# Holding the Leu13 and Arg103 surface of a roadblock protein

The target is a Roadblock/LAMTOR2 domain-containing protein from the nematode Bursaphelenchus: MRIVESLENVIKLIPEIQSILIVDRDGVPVAGAGEEGRNRPQLTAAYATALEQANRLNIGEQESWVFQYEASQLVVLHSSPFAIFIMATPNANTGLLRQLRERLQPLLKECQLTIAEAQGTA

The binder is a nanobody, which begins as: QVQLQESGGGLVQAGGSLRLSCAASGSISGFSLTGWYRQAPGKQRELLASIYDIGYKNYADSVKDRFTISRDNAKNTVYLQINSLKPEDTAVYYCNSKQLDPGFPLYDYWGQGTQVTVSS

Predicted starting complex, target first:
Amino acid sequence: MRIVESLENVIKLIPEIQSILIVDRDGVPVAGAGEEGRNRPQLTAAYATALEQANRLNIGEQESWVFQYEASQLVVLHSSPFAIFIMATPNANTGLLRQLRERLQPLLKECQLTIAEAQGTA
Amino acid sequence: QVQLQESGGGLVQAGGSLRLSCAASGSISGFSLTGWYRQAPGKQRELLASIYDIGYKNYADSVKDRFTISRDNAKNTVYLQINSLKPEDTAVYYCNSKQLDPGFPLYDYWGQGTQVTVSS
Repeated sequence: MRIVESLENVIKLIPEIQSILIVDRDGVPVAGAGEEGRNRPQLTAAYATALEQANRLNIGEQESWVFQYEASQLVVLHSSPFAIFIMATPNANTGLLRQLRERLQPLLKECQLTIAEAQGTA
Repeated sequence: QVQLQESGGGLVQAGGSLRLSCAASGSISGFSLTGWYRQAPGKQRELLASIYDIGYKNYADSVKDRFTISRDNAKNTVYLQINSLKPEDTAVYYCNSKQLDPGFPLYDYWGQGTQVTVSS
């Protein structure tokens, strides 16, 4: 499975998506597609801090965050040890984007296997 | 493998209505988007309406007041209701289905088309 090609196919199915970025628990990019899909240093730098603050709410594990802006929508899907960052047009259907958390699980498994193989543990 | 069969086209007087059907055989479980397109002679194929497997719909601005897309999961069929037809709506109407399988290949299926002719 070509991880980047798979993400490109998701964008072809949901054209309101501008980019998808998969990061590890430290916010380090693993894979991306779309407009500047892998080069989002401000977003990844803020992620660990935002997650820590959200955890202080003590209302359970987060599944997703939705940030609705006037010109864009950012959906963050949490699936330990990864997170998926989806930047989309503001009119994109949020429910459709949130379904990607479940549907992308096989891709996240491939990401995990690829990382383990590169580290010599596979 | 998915095969798409359009039906419901024909000759109709201006102001009339038709319901186009897109029946799919051999459905594959997965994330999907089904759309209706049309192409008039000498023009580019244009998207009219689309519907995702979860029921979320999109319409082109030019037709959103007259056309309605819907799905019947039991019949594995997507419909396009086309009302208040004008001679300008004369075209071949095509069904398309994009399907993202669990391994993430994207399959793109087209029907053969159905002719809609609107007389004045």

## The site

Residues are numbered sequentially along each chain. The target's site combines an early stretch, from Met1 to Glu16, with a later one, from Asn91 to Leu107. Much of it is nonpolar, with Lys12, Glu16 and Arg103 supplying charge.

In the starting model, the binder's Phe31 (CDR1) packs on target Leu13, Ile14, Leu96, Leu100 and Arg103. In CDR2, Tyr52 hydrogen-bonds to the backbone of Leu13, Asp53 forms a salt bridge with Arg103, Ile54 packs on Leu96 and Gln99, and Tyr56 meets Asn93. In CDR3, Leu100, Phe104 and Leu106 cover the early helix.

Structures and binding effects here are all computed estimates, and only experiment could confirm them. Each candidate is compared with the incumbent, the best design so far.

## CDR3 beside Asn9 and Lys12

The first candidate carries tryptophan in place of the binder's Leu106. Adding this mutation is expected to make binding much weaker. Leu106 packs on target Asn9 and Lys12, whereas the model finds no dependable position for the tryptophan. Its double ring may simply be too large for this spot. The starting design remains the incumbent.

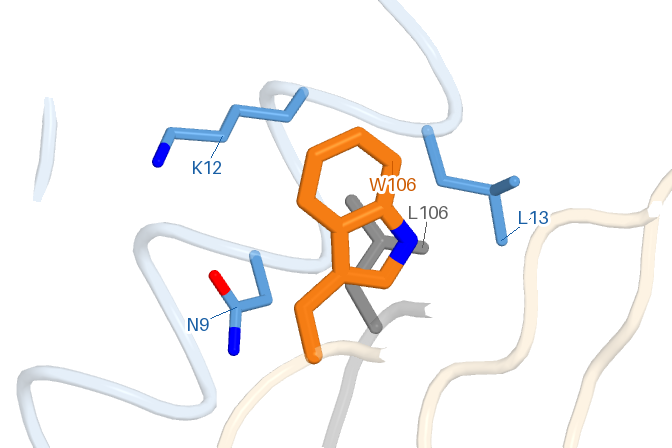
Tryptophan in place of the binder's Leu106 (new side chain orange, old one gray), near target Asn9, Lys12 and Leu13 (blue). Dashes in these pictures mark polar contacts in a single prediction; the text goes by what most predictions agree on, which may be fewer bonds.

## CDR1 between Leu13 and Arg103

The next candidate pairs serine in place of Gly30 with valine in place of Leu33. Provided both are present, the binder's hold on the target is predicted to tighten. Gly30 only grazes target Arg103, while Ser30 hydrogen-bonds to it through its own backbone. Leu33 lightly touches target Leu13, and Val33 packs against it. In exchange, Phe31 gives up Ile14 and Leu96. The new contacts may outweigh those losses, but the two mutations are not separated. This pair becomes the incumbent.

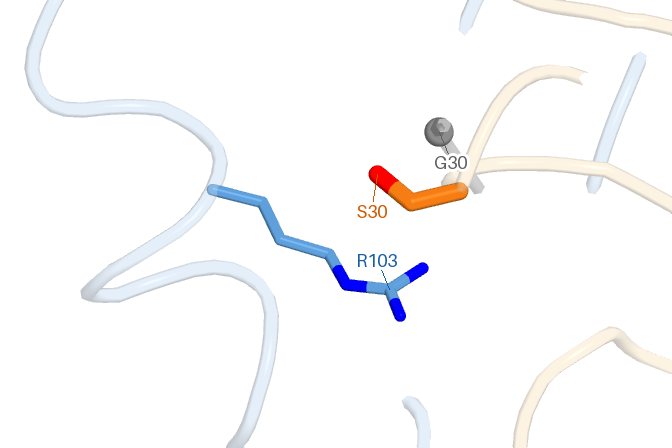
Serine in place of the binder's Gly30, with target Arg103.

Asparagine in place of Ser32 comes next. The variant carrying it is predicted to associate with the target more readily than the incumbent. The contacts do not say why: serine and asparagine alike make only slight contact with target Leu13. Asn32 is carried forward in the new incumbent.

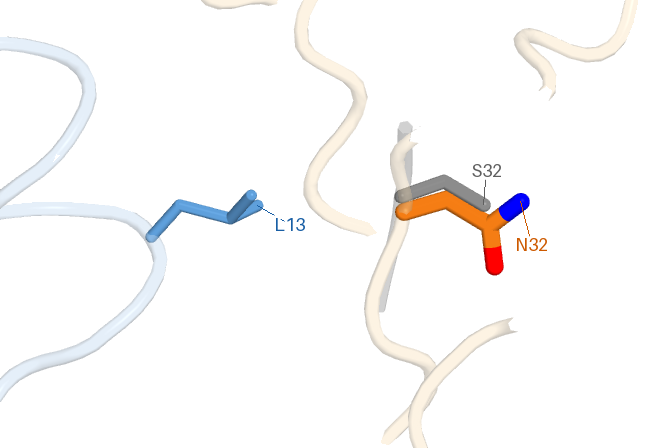
Asparagine in place of the binder's Ser32, with target Leu13.

## CDR2 from Arg103 to Glu16

The following candidate has serine in place of Asp53. Adding it to the binder is expected to make binding weaker. Asp53 forms a salt bridge with target Arg103; Ser53 has no lasting contact with the target, and nearby Asn58 loses its hydrogen bond to Glu16. The likely reason is charge, since neutral serine cannot pair with arginine as aspartate does. The incumbent keeps Asp53.

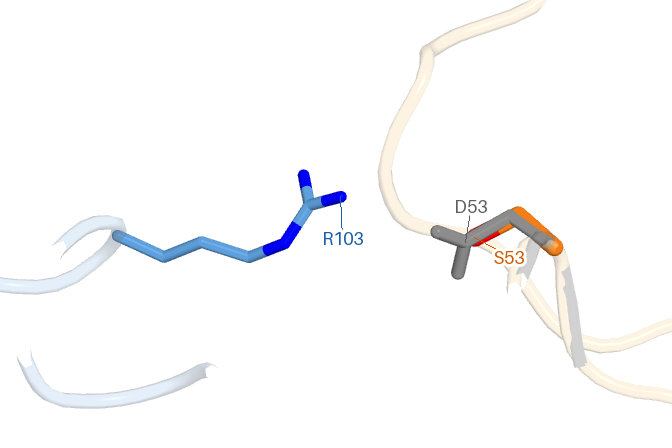
Serine in place of the binder's Asp53, with target Arg103.

Another candidate combines arginine in place of Asn58 with alanine in place of Lys98. Provided both are present, the predicted hold on the target loosens greatly. Arg58 exchanges Asn58's hydrogen bond to target Glu16 for a salt bridge. In CDR3, Lys98 lightly touches Lys12 and Leu13, and Ala98 reaches only Leu13. That small loss hardly accounts for so large a drop, and the mutations are not tested apart. The incumbent is unchanged.

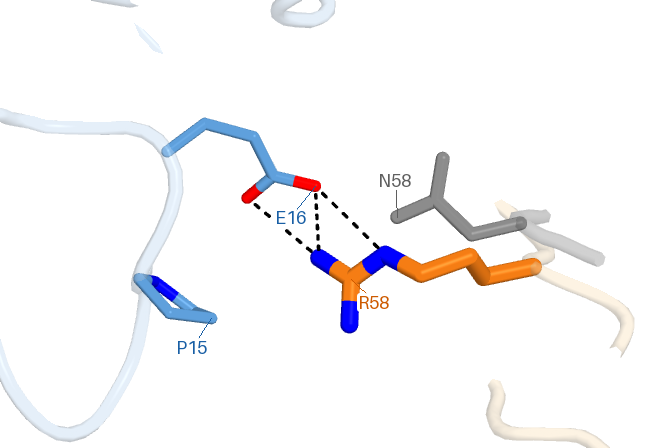
Arginine in place of the binder's Asn58, with target Pro15 and Glu16.

Valine in place of Ile54 is then joined by glycine in place of Pro105. The variant with both is predicted to associate about as readily as the incumbent. Ile54 packs on target Leu96 and Gln99; the smaller Val54 only skims them and Arg103. Residue 105 stays lightly against Asn9 either way. Tyr52 loses its bond to the Leu13 backbone and Asn58 its bond to Glu16, while Tyr56 gains Gly95 and Phe104 gains Val10. Those gains may offset the losses. The pair is not adopted.

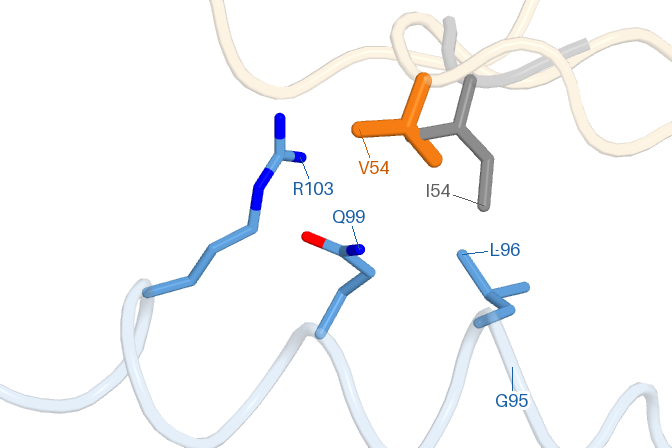
Valine in place of the binder's Ile54, with target Gly95, Leu96, Gln99 and Arg103.

## CDR1 and CDR3 around Leu13

The next candidate puts leucine in place of Phe31. Adding it is expected to make binding much weaker. Phe31 packs on target Leu13, Leu100 and Arg103; Leu31 keeps the first and last but loses Leu100, and the binder's Phe104 no longer packs on Met1. Leucine lacks an aromatic ring, which may leave this surface less well covered. The incumbent retains Phe31.

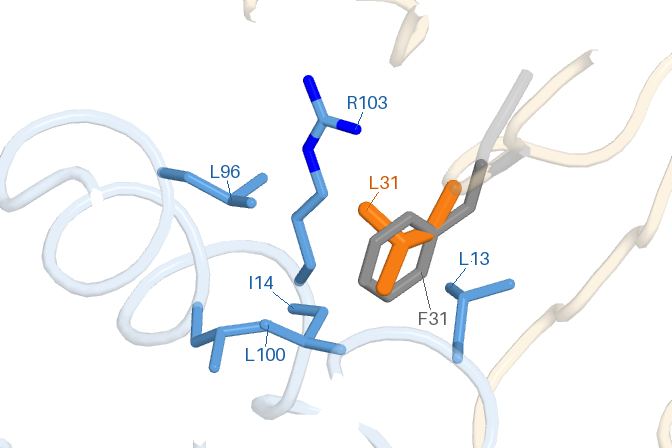
Leucine in place of the binder's Phe31, with target Leu13, Ile14, Leu96, Leu100 and Arg103.

Leucine in place of the binder's own Gln99, in CDR3, follows. Provided it is present, the hold on the target is predicted to loosen greatly. Neither side chain has a lasting contact with the target. The visible changes are in CDR1, where Phe31 loses Leu13, Leu100 and Arg103 while Asn32 gains packing on Leu13. The effect therefore looks indirect, though the contacts do not show how it arises. Gln99 stays.

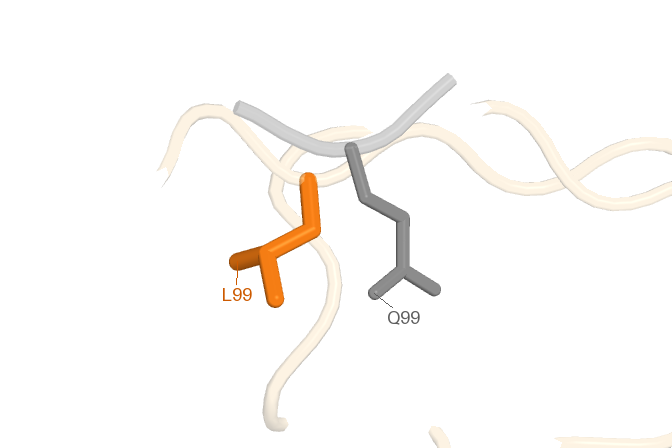
Leucine in place of the binder's Gln99, with no target residue close enough to be drawn.

A further candidate has proline in place of Val33 and arginine in place of Lys98. The variant with both is predicted to associate far less readily than the incumbent. Val33 packs on target Leu13, and Lys98 lightly touches Lys12 and Leu13, but neither replacement can be placed reliably. The contacts therefore offer no firm explanation, nor can the blame be divided. The incumbent stands.

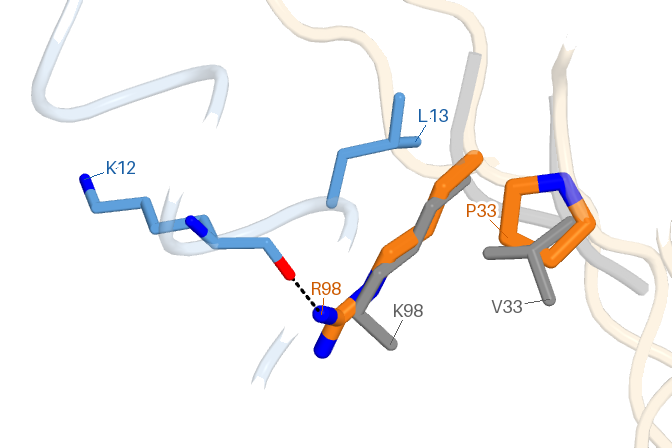
Arginine in place of the binder's Lys98 and proline in place of its Val33, with target Lys12 and Leu13.

## CDR2 and CDR1 across Asn93, Leu96 and Arg103

Leucine in place of Tyr56 is tried next. Adding it is expected to make binding weaker. Tyrosine and leucine both pack on target Asn93 and Leu96, though Asn58 loses its hydrogen bond to Glu16. Losing the aromatic ring may make the packing less favorable even where the same residues are touched. Tyr56 remains in the incumbent.

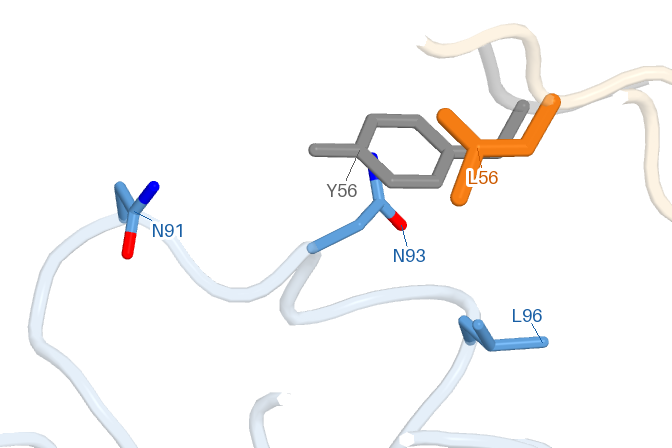
Leucine in place of the binder's Tyr56, with target Asn91, Asn93 and Leu96.

The next candidate has aspartate in place of Ser30. Provided it is present, the binder's hold on the target is predicted to stay about the same. Both residues hydrogen-bond to target Arg103 through their backbones, while Tyr52 loses packing on Ile14. Because the side chain does not make that bond, its identity may matter little here. The incumbent keeps Ser30.

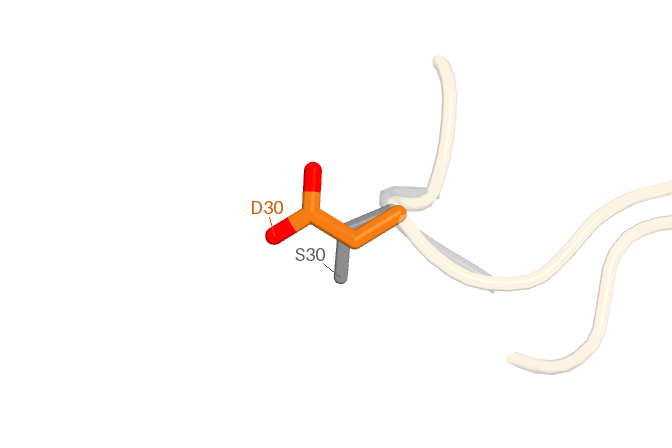
Aspartate in place of the binder's Ser30, with no target residue close enough to be drawn.

Valine in place of Ile54 now appears alongside leucine in place of Tyr56. The variant with both is predicted to associate far less readily than the incumbent. Val54 keeps Gln99 but loses Leu96, and Leu56 still packs on Asn93 and Leu96. Phe104 gains Val10, while Asn58 loses Glu16. Leu56 alone already weakens predicted binding, and the smaller valine may deepen the loss. Neither is carried forward.

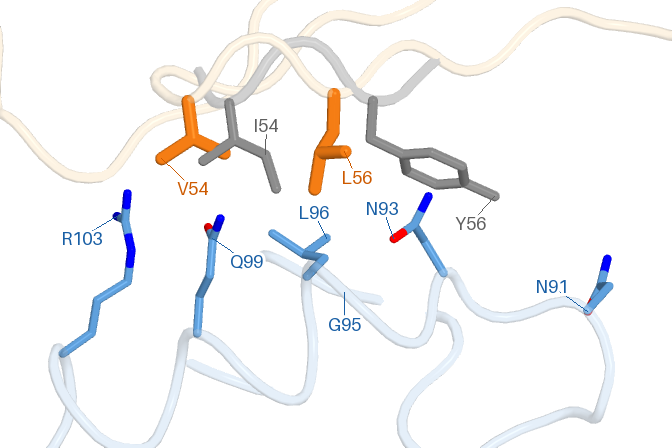
Leucine in place of the binder's Tyr56 and valine in place of its Ile54, with target Asn91, Asn93, Gly95, Leu96, Gln99 and Arg103.

Another pair sets valine in place of Tyr52 and serine in place of Asp53. Adding both is expected to make binding much weaker. Tyr52 hydrogen-bonds to the Leu13 backbone and packs on Ile14 and Leu96; Asp53 holds Arg103. Neither new residue settles into a trustworthy position. Losing aspartate's charge probably contributes, as Ser53 alone is also predicted to weaken binding, but Val52's share is unknown. The incumbent is kept.

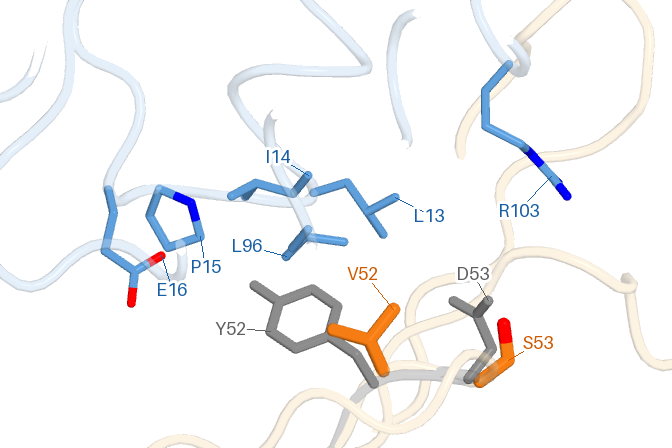
Valine in place of the binder's Tyr52 and serine in place of its Asp53, with target Leu13, Ile14, Pro15, Glu16, Leu96 and Arg103.

Leucine in place of Phe31 returns, now with phenylalanine in place of Tyr56. Provided both are present, the predicted hold on the target loosens greatly. Leu31 keeps only Leu13, while Phe56 packs on Asn93, Gly95 and Leu96. Pro102 gains target Leu104 and Gly103 gains a backbone hydrogen bond to Ser6, but Phe104 loses Met1 and Ser6, and Asn58 loses Glu16. The missing ring at position 31 is a plausible cause, since Leu31 alone brings a similarly large drop. The incumbent is unchanged.

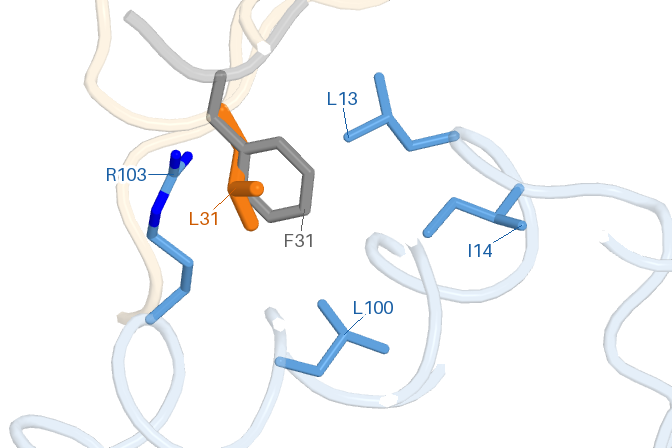
Leucine in place of the binder's Phe31, with target Leu13, Ile14, Leu100 and Arg103.

Phenylalanine in place of Tyr56 is next tested alone. The variant is predicted to associate about as readily as the incumbent. Phe56 keeps Asn93 but not Leu96, and Ile54 loses Gln99. Tyrosine and phenylalanine share an aromatic ring, which may be what counts here, more than the hydroxyl. Tyr56 stays.

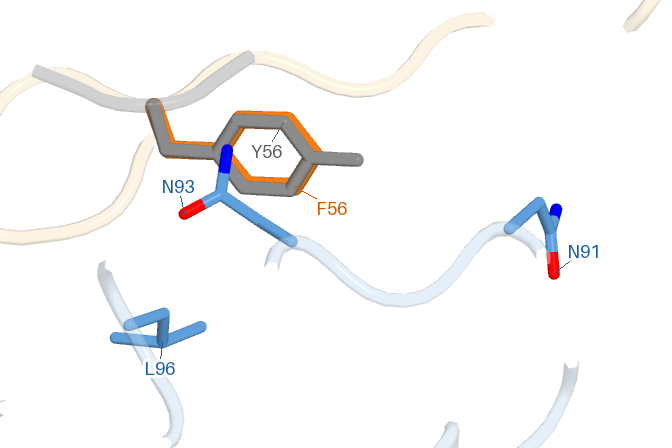
Phenylalanine in place of the binder's Tyr56, with target Asn91, Asn93 and Leu96.

The next candidate has phenylalanine in place of both Tyr52 and Tyr56. Adding the pair is expected to make binding much weaker. Neither ring can be placed with assurance, so the contacts of Tyr52 with Leu13, Ile14 and Leu96 are no longer assured. Phe56 alone is predicted to be neutral, which points towards position 52, where phenylalanine lacks the hydroxyl needed for tyrosine's side-chain hydrogen bond. A joint effect remains possible. The incumbent keeps both tyrosines.

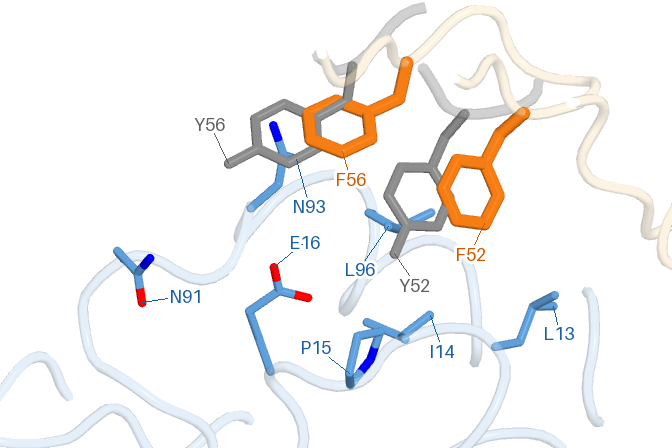
Phenylalanine in place of the binder's Tyr52 and Tyr56, with target Leu13, Ile14, Pro15, Glu16, Asn91, Asn93 and Leu96.

## CDR3 over Asn9, Lys12 and Leu13

Phenylalanine in place of Leu106 is the next mutation. Provided it is present, the binder's hold on the target is predicted to tighten. Leucine and phenylalanine both pack on target Asn9, Lys12 and Leu13, although Tyr52 loses Ile14. The aromatic ring may cover this patch better than leucine while staying smaller than tryptophan. Phe106 enters the incumbent.

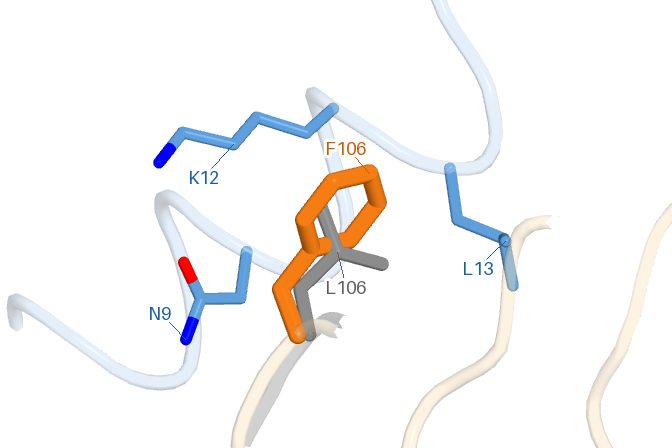
Phenylalanine in place of the binder's Leu106, with target Asn9, Lys12 and Leu13.

## The resulting interface

This last incumbent is the best design overall, and its predicted binding is far better than that of the starting nanobody. It carries Ser30, Asn32, Val33 and Phe106: QVQLQESGGGLVQAGGSLRLSCAASGSISSFNVTGWYRQAPGKQRELLASIYDIGYKNYADSVKDRFTISRDNAKNTVYLQINSLKPEDTAVYYCNSKQLDPGFPFYDYWGQGTQVTVSS

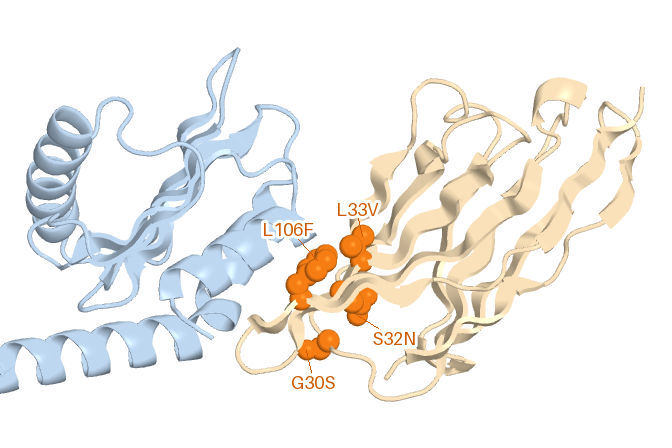
The whole final complex, with the target pale blue, the binder pale orange, and the side chains that differ from the start shown as orange spheres.

## What this target wants from a binder

The predictions favor an aromatic anchor at position 31, where Phe31 spans target Leu13, Leu100 and Arg103; leucine there is costly both times it appears. They also favor a negative charge at position 53 to pair with Arg103. At 56 an aromatic ring is preferred, with tyrosine and phenylalanine about equal and leucine worse.

Tyr52 is best kept, since both candidates that replace it fall sharply, though each also changes a neighboring CDR2 position. Its hydrogen bond alone may not be decisive: the candidate with Val54 and Gly105 loses it without predicted cost. Ile54 appears to tolerate valine in that pairing, but not alongside Leu56.

At 106, phenylalanine suits the patch formed by Asn9, Lys12 and Leu13, and tryptophan is to be avoided. Position 30 accepts serine or aspartate, with the backbone bond to Arg103 intact. Val33 and Asn32 belong to the favored design, but valine's own share is untested and asparagine's benefit is unexplained.

Finally, a residue without target contacts is not necessarily free to change, as the binder's Gln99 shows. Nor does a new salt bridge guarantee a gain: Arg58 forms one with Glu16 in a candidate that is predicted to bind much less well, although Ala98 may share the blame.